Side-chain substitutions in a minibinder against MraZ

The target was the transcriptional regulator MraZ from an Alphaproteobacteria bacterium.

Target sequence: MSLFLSTFVNRIDAKGRVSVPGAFRAALADRAAPGVSAGVVLMRSPVHAALEGFAPAMMDEIAARLDQFPLFSPEQDHLAAATFGECVALGFDAQGRIGLPAELAAHAQITDTVAFVGMGRKFQMWNPQRWSGQRDAASKAVKAQGLTLPKVP

Starting binder: SELAELIREVLKYVKTEEEAKRLGALIIIVLLFEDEDEEQSEEEKKQYEIGIEALKKFLKKLKEKAAAAQ

The two are predicted to dock like this:
Amino acid sequence: MSLFLSTFVNRIDAKGRVSVPGAFRAALADRAAPGVSAGVVLMRSPVHAALEGFAPAMMDEIAARLDQFPLFSPEQDHLAAATFGECVALGFDAQGRIGLPAELAAHAQITDTVAFVGMGRKFQMWNPQRWSGQRDAASKAVKAQGLTLPKVP
Amino acid sequence: SELAELIREVLKYVKTEEEAKRLGALIIIVLLFEDEDEEQSEEEKKQYEIGIEALKKFLKKLKEKAAAAQ
């Protein structure tokens, strides 16, 4: 199963479209069901001014995991609707681009460039300057805690 | 599980649609990495921990809001 790895920076065009890195499109296609066009799900990150991105098939996996919780009540249906209602399913054009919805771009403070950050089973989309600042802060925290991050070429 | 108990506790304090949406988004980012696969990288484990801490922080804020409303 392909993972989302590495960091890529791409420009947003005049129509608000951005190319998803080829490696990420390959990972999304690898996770797609047979006969289903590859796509991507985006949502606003609840933790950062960033977007969370993952394969559409992960929505089925998440739904199955939610069904394992013993929360059988009307409030649980409302939680499910709130959870999945914040996700946006997007398709690729012939050049591997997605149209980035304005409300998502605004949440992530994205204007002209996007950092695509791989995180294994998901990726994130960041304003590149803010990602650089976030990475520096995370590096300091890892060193202060004695943690080691893997390095890849 | 401990995750289910944490989510259940947060649900006791969720009062608004926006709070429900935020809880839902936090659940998604945690569930993407909850699979305690021993083969997961240090970065994937870190992402799970970030999500769990965000849930706990959200619970704390909701409890403070509820106490202030009393």
């Amino acid at each position: 199963m392909s993972l989302f790895l590495s960091t890529f920076v791409n420009r947003i065009d005049a129509k608000g479209r951005v190319s998803v890195p080829g490696a990420f499109r390959a990972a999304l296609a690898d996770r797609a069901a047979p006969g289903v066009s590859a796509g991507v799900v985006l949502m606003r990150s609840p933790v950062h001014a960033a977007l969370e991105g993952f394969a559409p098939a992960m929505m089925d996996e998440i739904a199955a995991r939610l069904d394992q919780f013993p929360l059988f009540s009307p409030e649980q249906d409302h939680l499910a609707a709130a959870t999945f209602g914040e996700c946006v399913a997007l398709g690729f054009d012939a050049q591997g681009r997605i149209g980035l919805p304005a409300e998502l771009a605004a949440h992530a403070q994205i204007t002209d460039t996007v950092a695509f950050v791989g995180m294994g089973r998901k990726f994130q989309m960041w304003n590149p300057q803010r990602w650089s600042g976030q990475r520096d802060a995370a590096s300091k925290a890892v060193k202060a805690q004695g943690l080691t991050l893997p390095k890849v070429p | 599980s401990e995750l289910a108990e944490l989510i259940r506790e947060v649900l006791k304090y969720v009062k608004t649609e926006e709070e429900a949406k935020r809880l839902g988004a936090l659940i998604i980012i945690v569930l993407l990495f909850e699979d305690e696969d021993e083969e997961q990288s240090e970065e994937e484990k870190k992402q799970y921990e970030i999500g769990i801490e965000a849930l706990k922080k959200f619970l704390k804020k909701l409890k403070e809001k509820a106490a202030a409303a009393q």

All structures and binding effects described here were computed, and none were measured.

The first mutant was I27→F + L32→E + E34→R + D35→N. Binder I27 lay against target L79, and binder L32 among target F54, M58, I62 and K122. Binder E34 formed a salt bridge with target R65, while binder D35 grazed target R65 and R121. The substitutions were predicted to weaken binding greatly, and no reliable bound structure emerged. Burying a carboxylate at position 32 and facing one arginine with another were both plausible causes.

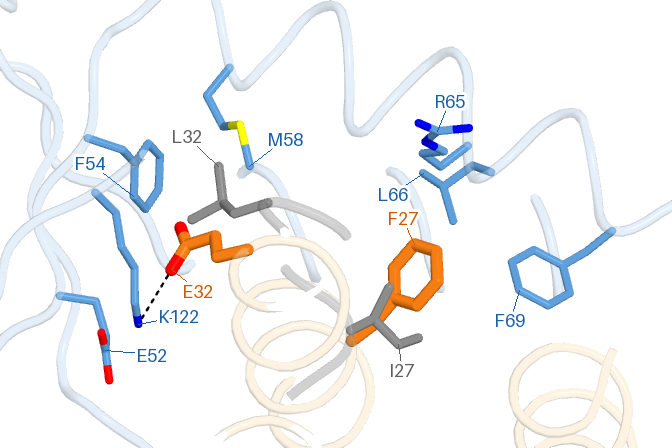
Binder L32→E and I27→F near target F54, M58, R65 and K122, with old side chains gray, new ones orange and target residues blue. Dashes in these pictures mark polar contacts in a single prediction; only those that persist from model to model count as bonds in the text.

A4→M + I28→S + E34→Q + E44→Q altered binder residues that touched, respectively, the target's F69, its cluster of M43, F54, I62 and T83, its R65 and its G120. In the calculation, this mutant fell far short of the current lead, still the starting design. Its placement was uncertain. Serine probably left a hydrophobic hollow unfilled, although the other substitutions could have contributed.

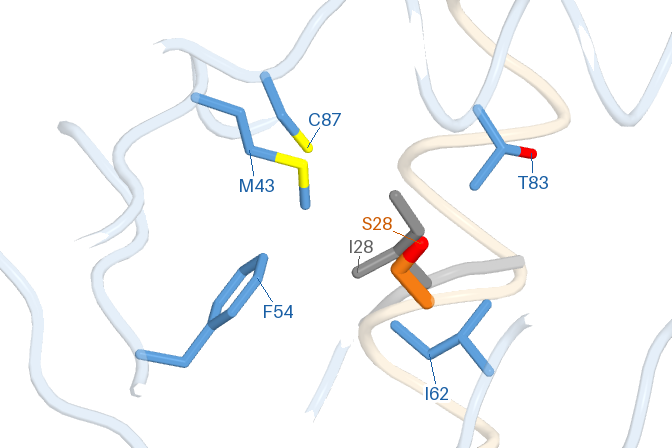
Binder I28→S with target M43, F54, I62 and T83.

L32→N + D35→Y replaced the leucine beside target F54, M58, I62 and K122 and the loop aspartate near target R121. On this prediction, the pair would make binding weaker. Binder N32 retained only target M58 and lost the backbone hydrogen bond to target R121, which the tyrosine merely brushed. A small polar amide seemed a poor match for this largely nonpolar pocket.

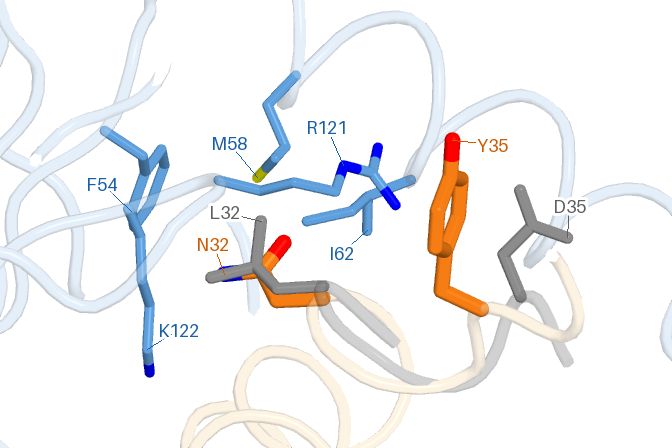
Binder L32→N and D35→Y with target F54, M58, I62, R121 and K122.

G24→H + L26→V + I27→E + L32→V fell within the binder's second helix, where G24 lay near target L79 and T83, L26 met target P46, I27 met target L79 and L32 filled the pocket at target F54. The substitutions sharply reduced predicted affinity, leaving no dependable model of the complex. Crowding at position 24, a charge beside a leucine and shorter hydrophobic side chains could each have been responsible.

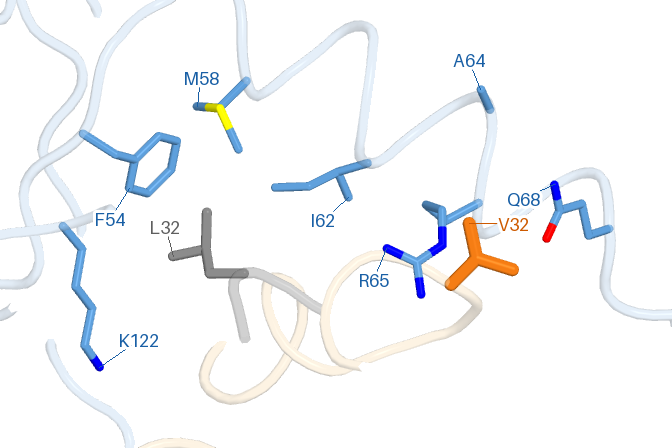
Binder L32→V, overlaid on the earlier design's pose, with target F54, M58, I62 and K122.

In the third helix, Q47→L + A54→L changed a glutamine resting against target M119 and an alanine just reaching target V47. The pair was expected to weaken binding severely. The mutant could not be positioned with confidence, and the modest original contacts did not explain so large a loss.

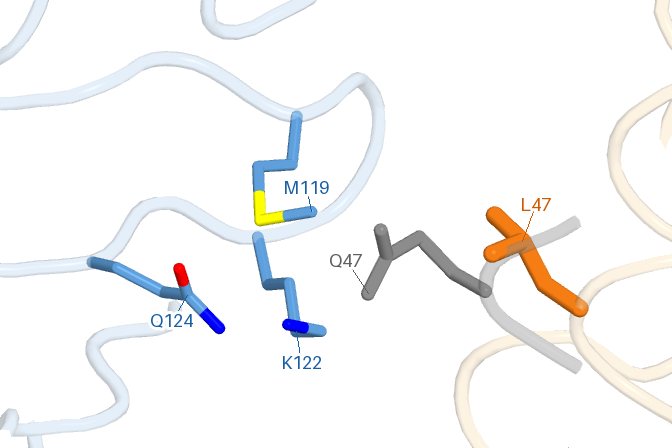
Binder Q47→L with target M119, K122 and Q124.

R8→H + L23→V involved binder side chains lying against target L71 and L79, respectively. The modelled mutant performed much like the current lead and was not retained. The histidine only skimmed target P70 and the valine had no stable partner, but binder A20 now met target L79. Neither original side chain appeared essential.

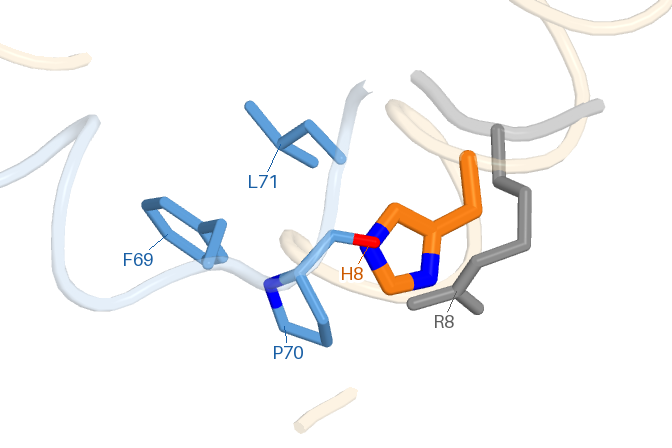
Binder R8→H with target F69, P70 and L71.

L32→F + E42→P combined the pocket leucine, beside target F54, M58 and I62, with a glutamate that had no lasting target contact. By this prediction, binding would be weaker. The phenylalanine kept the leucine's partners, but binder A25, I27 and L31 lost target M43, L79 and I62, respectively. The larger ring may have shifted the second helix, or proline may have disturbed the third.

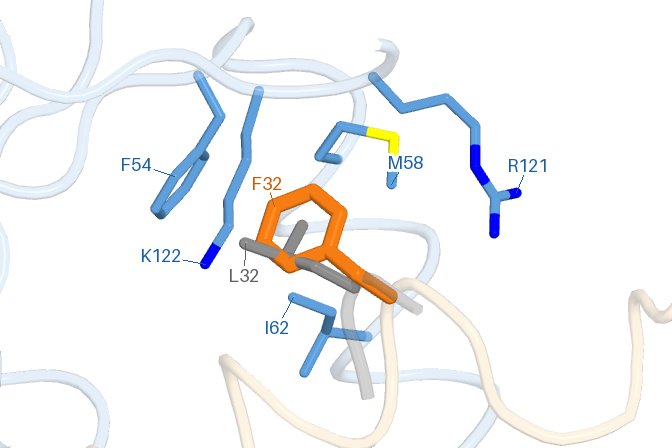
Binder L32→F with target F54, M58, I62, R121 and K122.

K21→F + F33→R replaced a lysine paired with target E86 and a ring lying along target R121 and K122. These substitutions lowered computed affinity. Binder F21 touched target R44 and E86 but could form no salt bridge, and binder R33 left the ring's partners, making a backbone hydrogen bond with target R65. The lost ion pair and an extra positive charge near a basic patch were both likely costs.

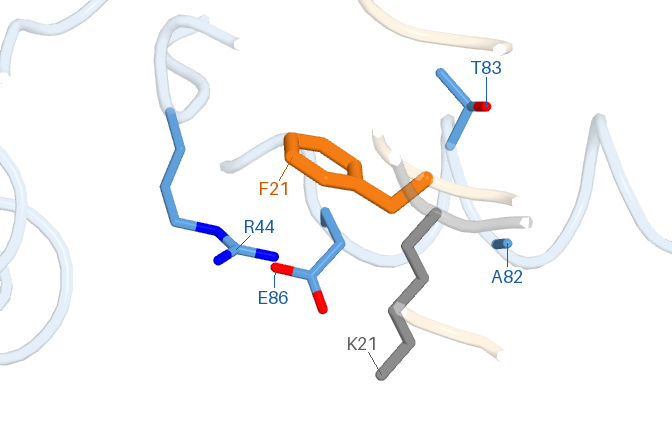
Binder K21→F with target R44, A82, T83 and E86.

A20→L + L32→I changed an alanine that scarcely reached target H78, L79 and A82, along with the leucine in the target's F54 pocket. The pair was predicted to improve binding, and the mutant became the current lead. Binder L20 made full contact with the residues alanine had only approached, while binder I32 sat among target F54, M58, R121 and K122. Covering more nonpolar surface at position 20 was a reasonable explanation, though neither substitution was tested alone.

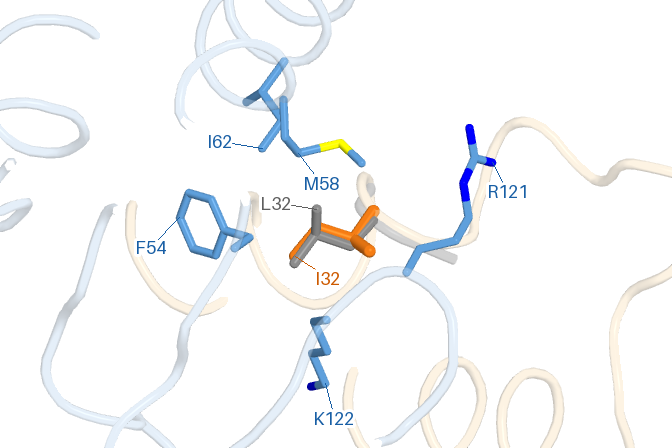
Binder L32→I with target F54, M58, I62, R121 and K122.

G24→V + A25→F + L31→E + I32→Q affected the glycine near target L79 and T83, the alanine against target M43 and P46, the leucine against target I62, R65 and F69, and the pocket isoleucine. This mutant was computed to underperform the current lead by a wide margin and had no trustworthy binding mode. It probably combined crowding at positions 24 and 25 with the cost of burying polar groups at 31 and 32.

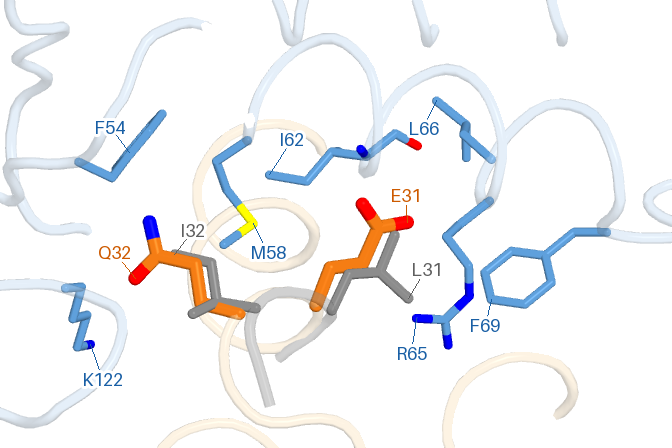
Binder I32→Q and L31→E, overlaid on the earlier design's pose, with target F54, M58, I62, R65 and F69.

I7→L + E34→S replaced an isoleucine touching target F69 and L71 and a glutamate that, in this lead, only grazed target R65. On this prediction, binding would be essentially unchanged, so the lead stood. Binder L7 kept target F69 alone, and the serine remained loosely beside target R65. New hydrogen bonds from the backbone of binder L31 and I32 to that arginine may have offset any loss.

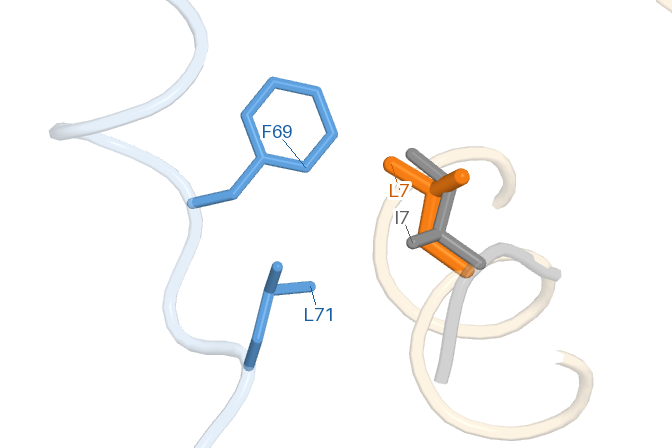
Binder I7→L with target F69 and L71.

A25→M + I29→L + E44→D + A54→F spanned two helices. Binder A25 touched target M43 and P46, binder I29 target P46 and E52, and binder E44 target G120 and the backbone of R121; binder A54 just reached target V47. The substitutions enhanced predicted affinity and were all carried forward. The methionine extended to target R44 and E86, the leucine added target M43, the aspartate formed a salt bridge with target R121, and the phenylalanine settled against target V47. Fuller packing and charge pairing probably helped, but their shares could not be separated.

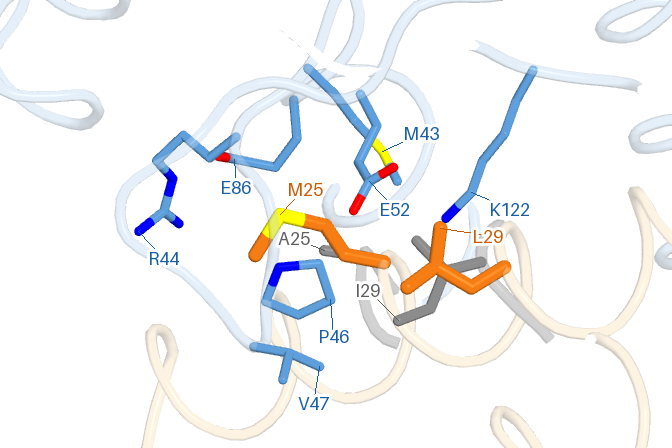
Binder I29→L and A25→M with target M43, R44, P46, E52 and E86.

E34→Y + Q47→H changed a glutamate now salt-bridged to target R65 and a glutamine at the fringe of target M119. The pair had no appreciable effect on modelled binding and was set aside. Binder Y34 preserved a backbone hydrogen bond with target R65, and the histidine stayed peripheral. The ion pair at position 34 therefore seemed dispensable.

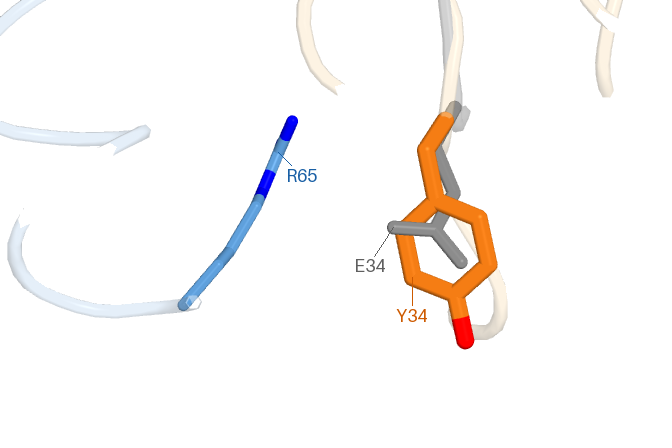
Binder E34→Y with target R65.

L3→W + Q47→I replaced a first-helix leucine against target F69 and the same glutamine near target M119. The mutant was predicted to trail the current lead badly. Tryptophan still met target F69, but binder R8 lost target P70 and L71, binder L31 lost target F69, and the new isoleucine had no stable partner. The bulky indole may have displaced its neighbors. Position 47 was also suspect, since leucine there had accompanied another large loss.

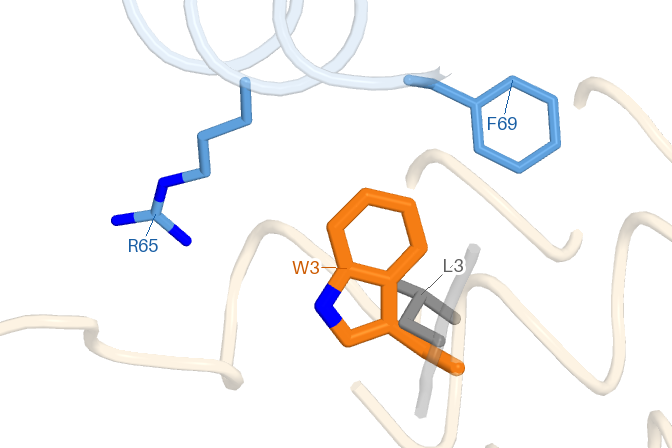
Binder L3→W with target R65 and F69.

F33→Y + F54→H altered the binder's ring along target R121 and K122 and its ring against target V47. On this prediction, the pair would make binding stronger, and the mutant became the current lead. Both new rings kept those contacts, and binder Y33 added a hydrogen bond to the backbone of target M119. That bond was the likeliest source of the gain, although a contribution from the histidine could not be excluded.

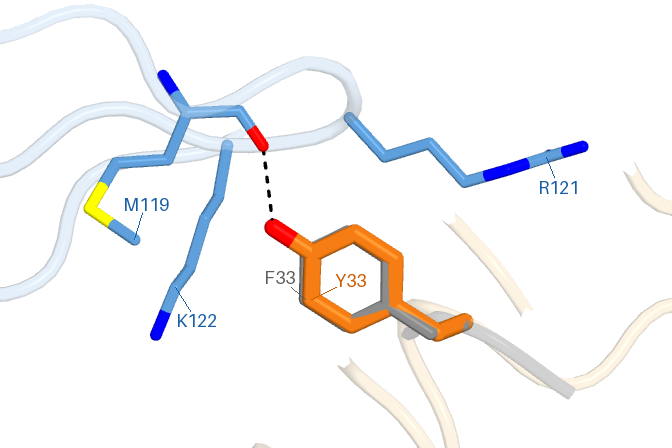
Binder F33→Y with target M119, R121 and K122.

L31→M + Y33→I changed the leucine beside target I62, R65 and F69 and the newly acquired tyrosine. The substitutions reduced expected affinity. Methionine kept the leucine's partners and added target L66, whereas binder I33 lost the hydrogen bond to target M119 and the contact with target K122, hardly reaching target R121. The loss pointed to position 33, where a flat ring probably fitted better along the long basic side chains.

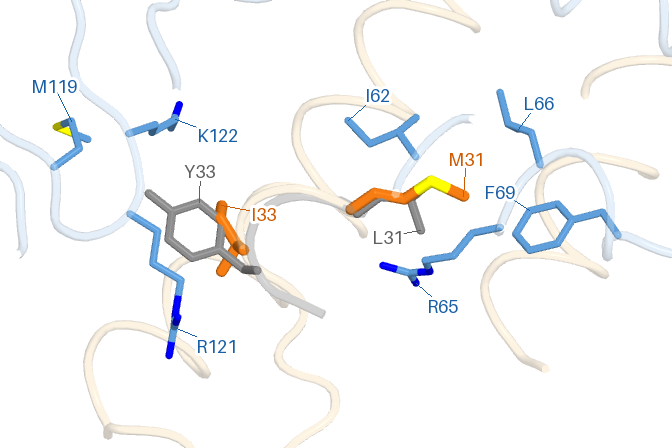
Binder L31→M and Y33→I with target I62, R65, L66, M119, R121 and K122.

L31→I + I32→L swapped isomers at neighboring sites, the first facing target I62, R65 and F69 and the second target F54, M58, R121 and K122. The swap left predicted binding about the same and was not adopted. Binder I31 gave up target F69, and binder L32 target R121. Either isomer seemed acceptable, which suggested that the earlier gain from A20→L + L32→I owed more to position 20.

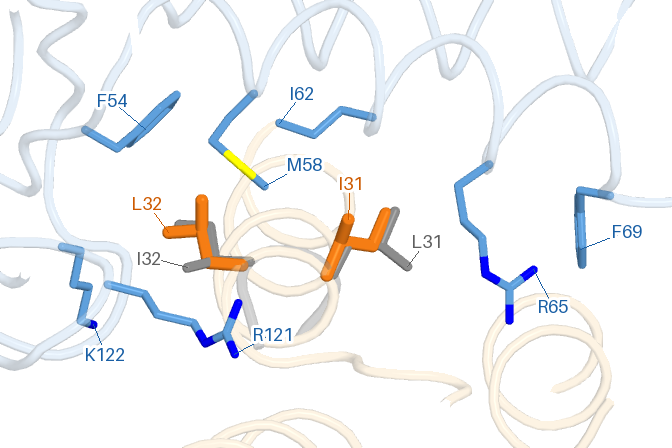
Binder I32→L and L31→I with target F54, M58, I62, R65 and F69.

I28→V + Q47→M involved the isoleucine among target M43, F54, I62 and T83 and the glutamine near target M119. The computed mutant roughly matched the current lead, which was kept. Valine lost target T83 but held the rest of the cluster, and methionine only brushed target M119 and K122. Position 28 apparently tolerated a smaller side chain that remained hydrophobic.

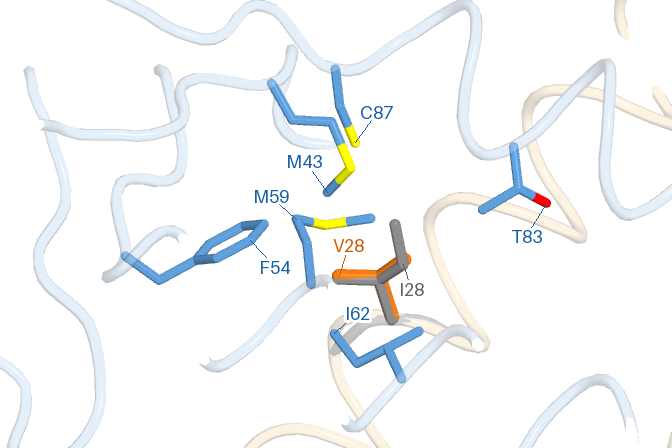
Binder I28→V with target M43, F54, I62 and T83.

E34→D + D35→Q changed loop residues salt-bridged to target R65 and R121, respectively. By this prediction, binding would be little different, and the lead was unchanged. Binder D34 kept its ion pair, binder Q35 touched target M58, and binder E38 took over the bridge to target R121. The acidic loop seemed able to supply alternative partners for these arginines.

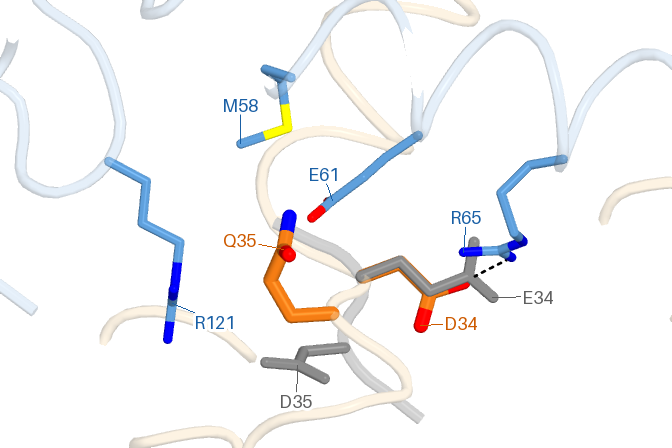
Binder E34→D and D35→Q with target M58, E61, R65 and R121.

The best design overall was the lead established by F33→Y + F54→H. It differed from the start by A20→L + A25→M + I29→L + L32→I + F33→Y + E44→D + A54→H, had a confidently modelled interface and was predicted to bind far better.

Final binder: SELAELIREVLKYVKTEEELKRLGMLIILVLIYEDEDEEQSEEDKKQYEIGIEHLKKFLKKLKEKAAAAQ

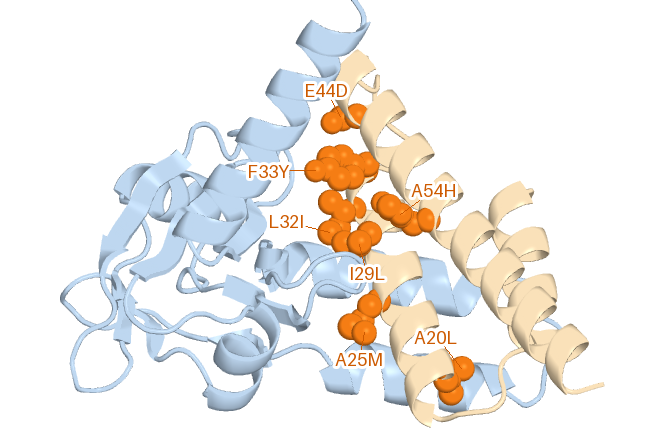
The final complex, with the target pale blue, the binder pale orange and side chains that differ from the start shown as orange spheres.

The predictions favored a binder whose second helix carried the interface with medium-sized hydrophobic side chains. Isoleucine or valine at binder position 28, and leucine or isoleucine at 31 and 32, covered the target surface formed by M43, F54, M58 and I62. Binder L20 suited target H78, L79 and A82, while binder M25 and L29 suited the region around target M43 and P46. At binder position 33 they favored an aromatic ring along target R121 and K122, preferably tyrosine, which could also bond to the target's M119 backbone.

Around this core, the favored design paired binder K21 with target E86, offered acidic residues such as binder D44 to target R121 and R65, and set a ring at binder position 54 against target V47. Individual loop acids appeared replaceable. The predictions disfavored polar or charged side chains at binder positions 27, 28, 31 and 32, replacement of binder G24, large rings at 3, 25, 27 or 32, arginine at 33 or 34, and leucine or isoleucine at 47. Each of these cautions rested on mutants with several substitutions, so none was established for a single residue alone.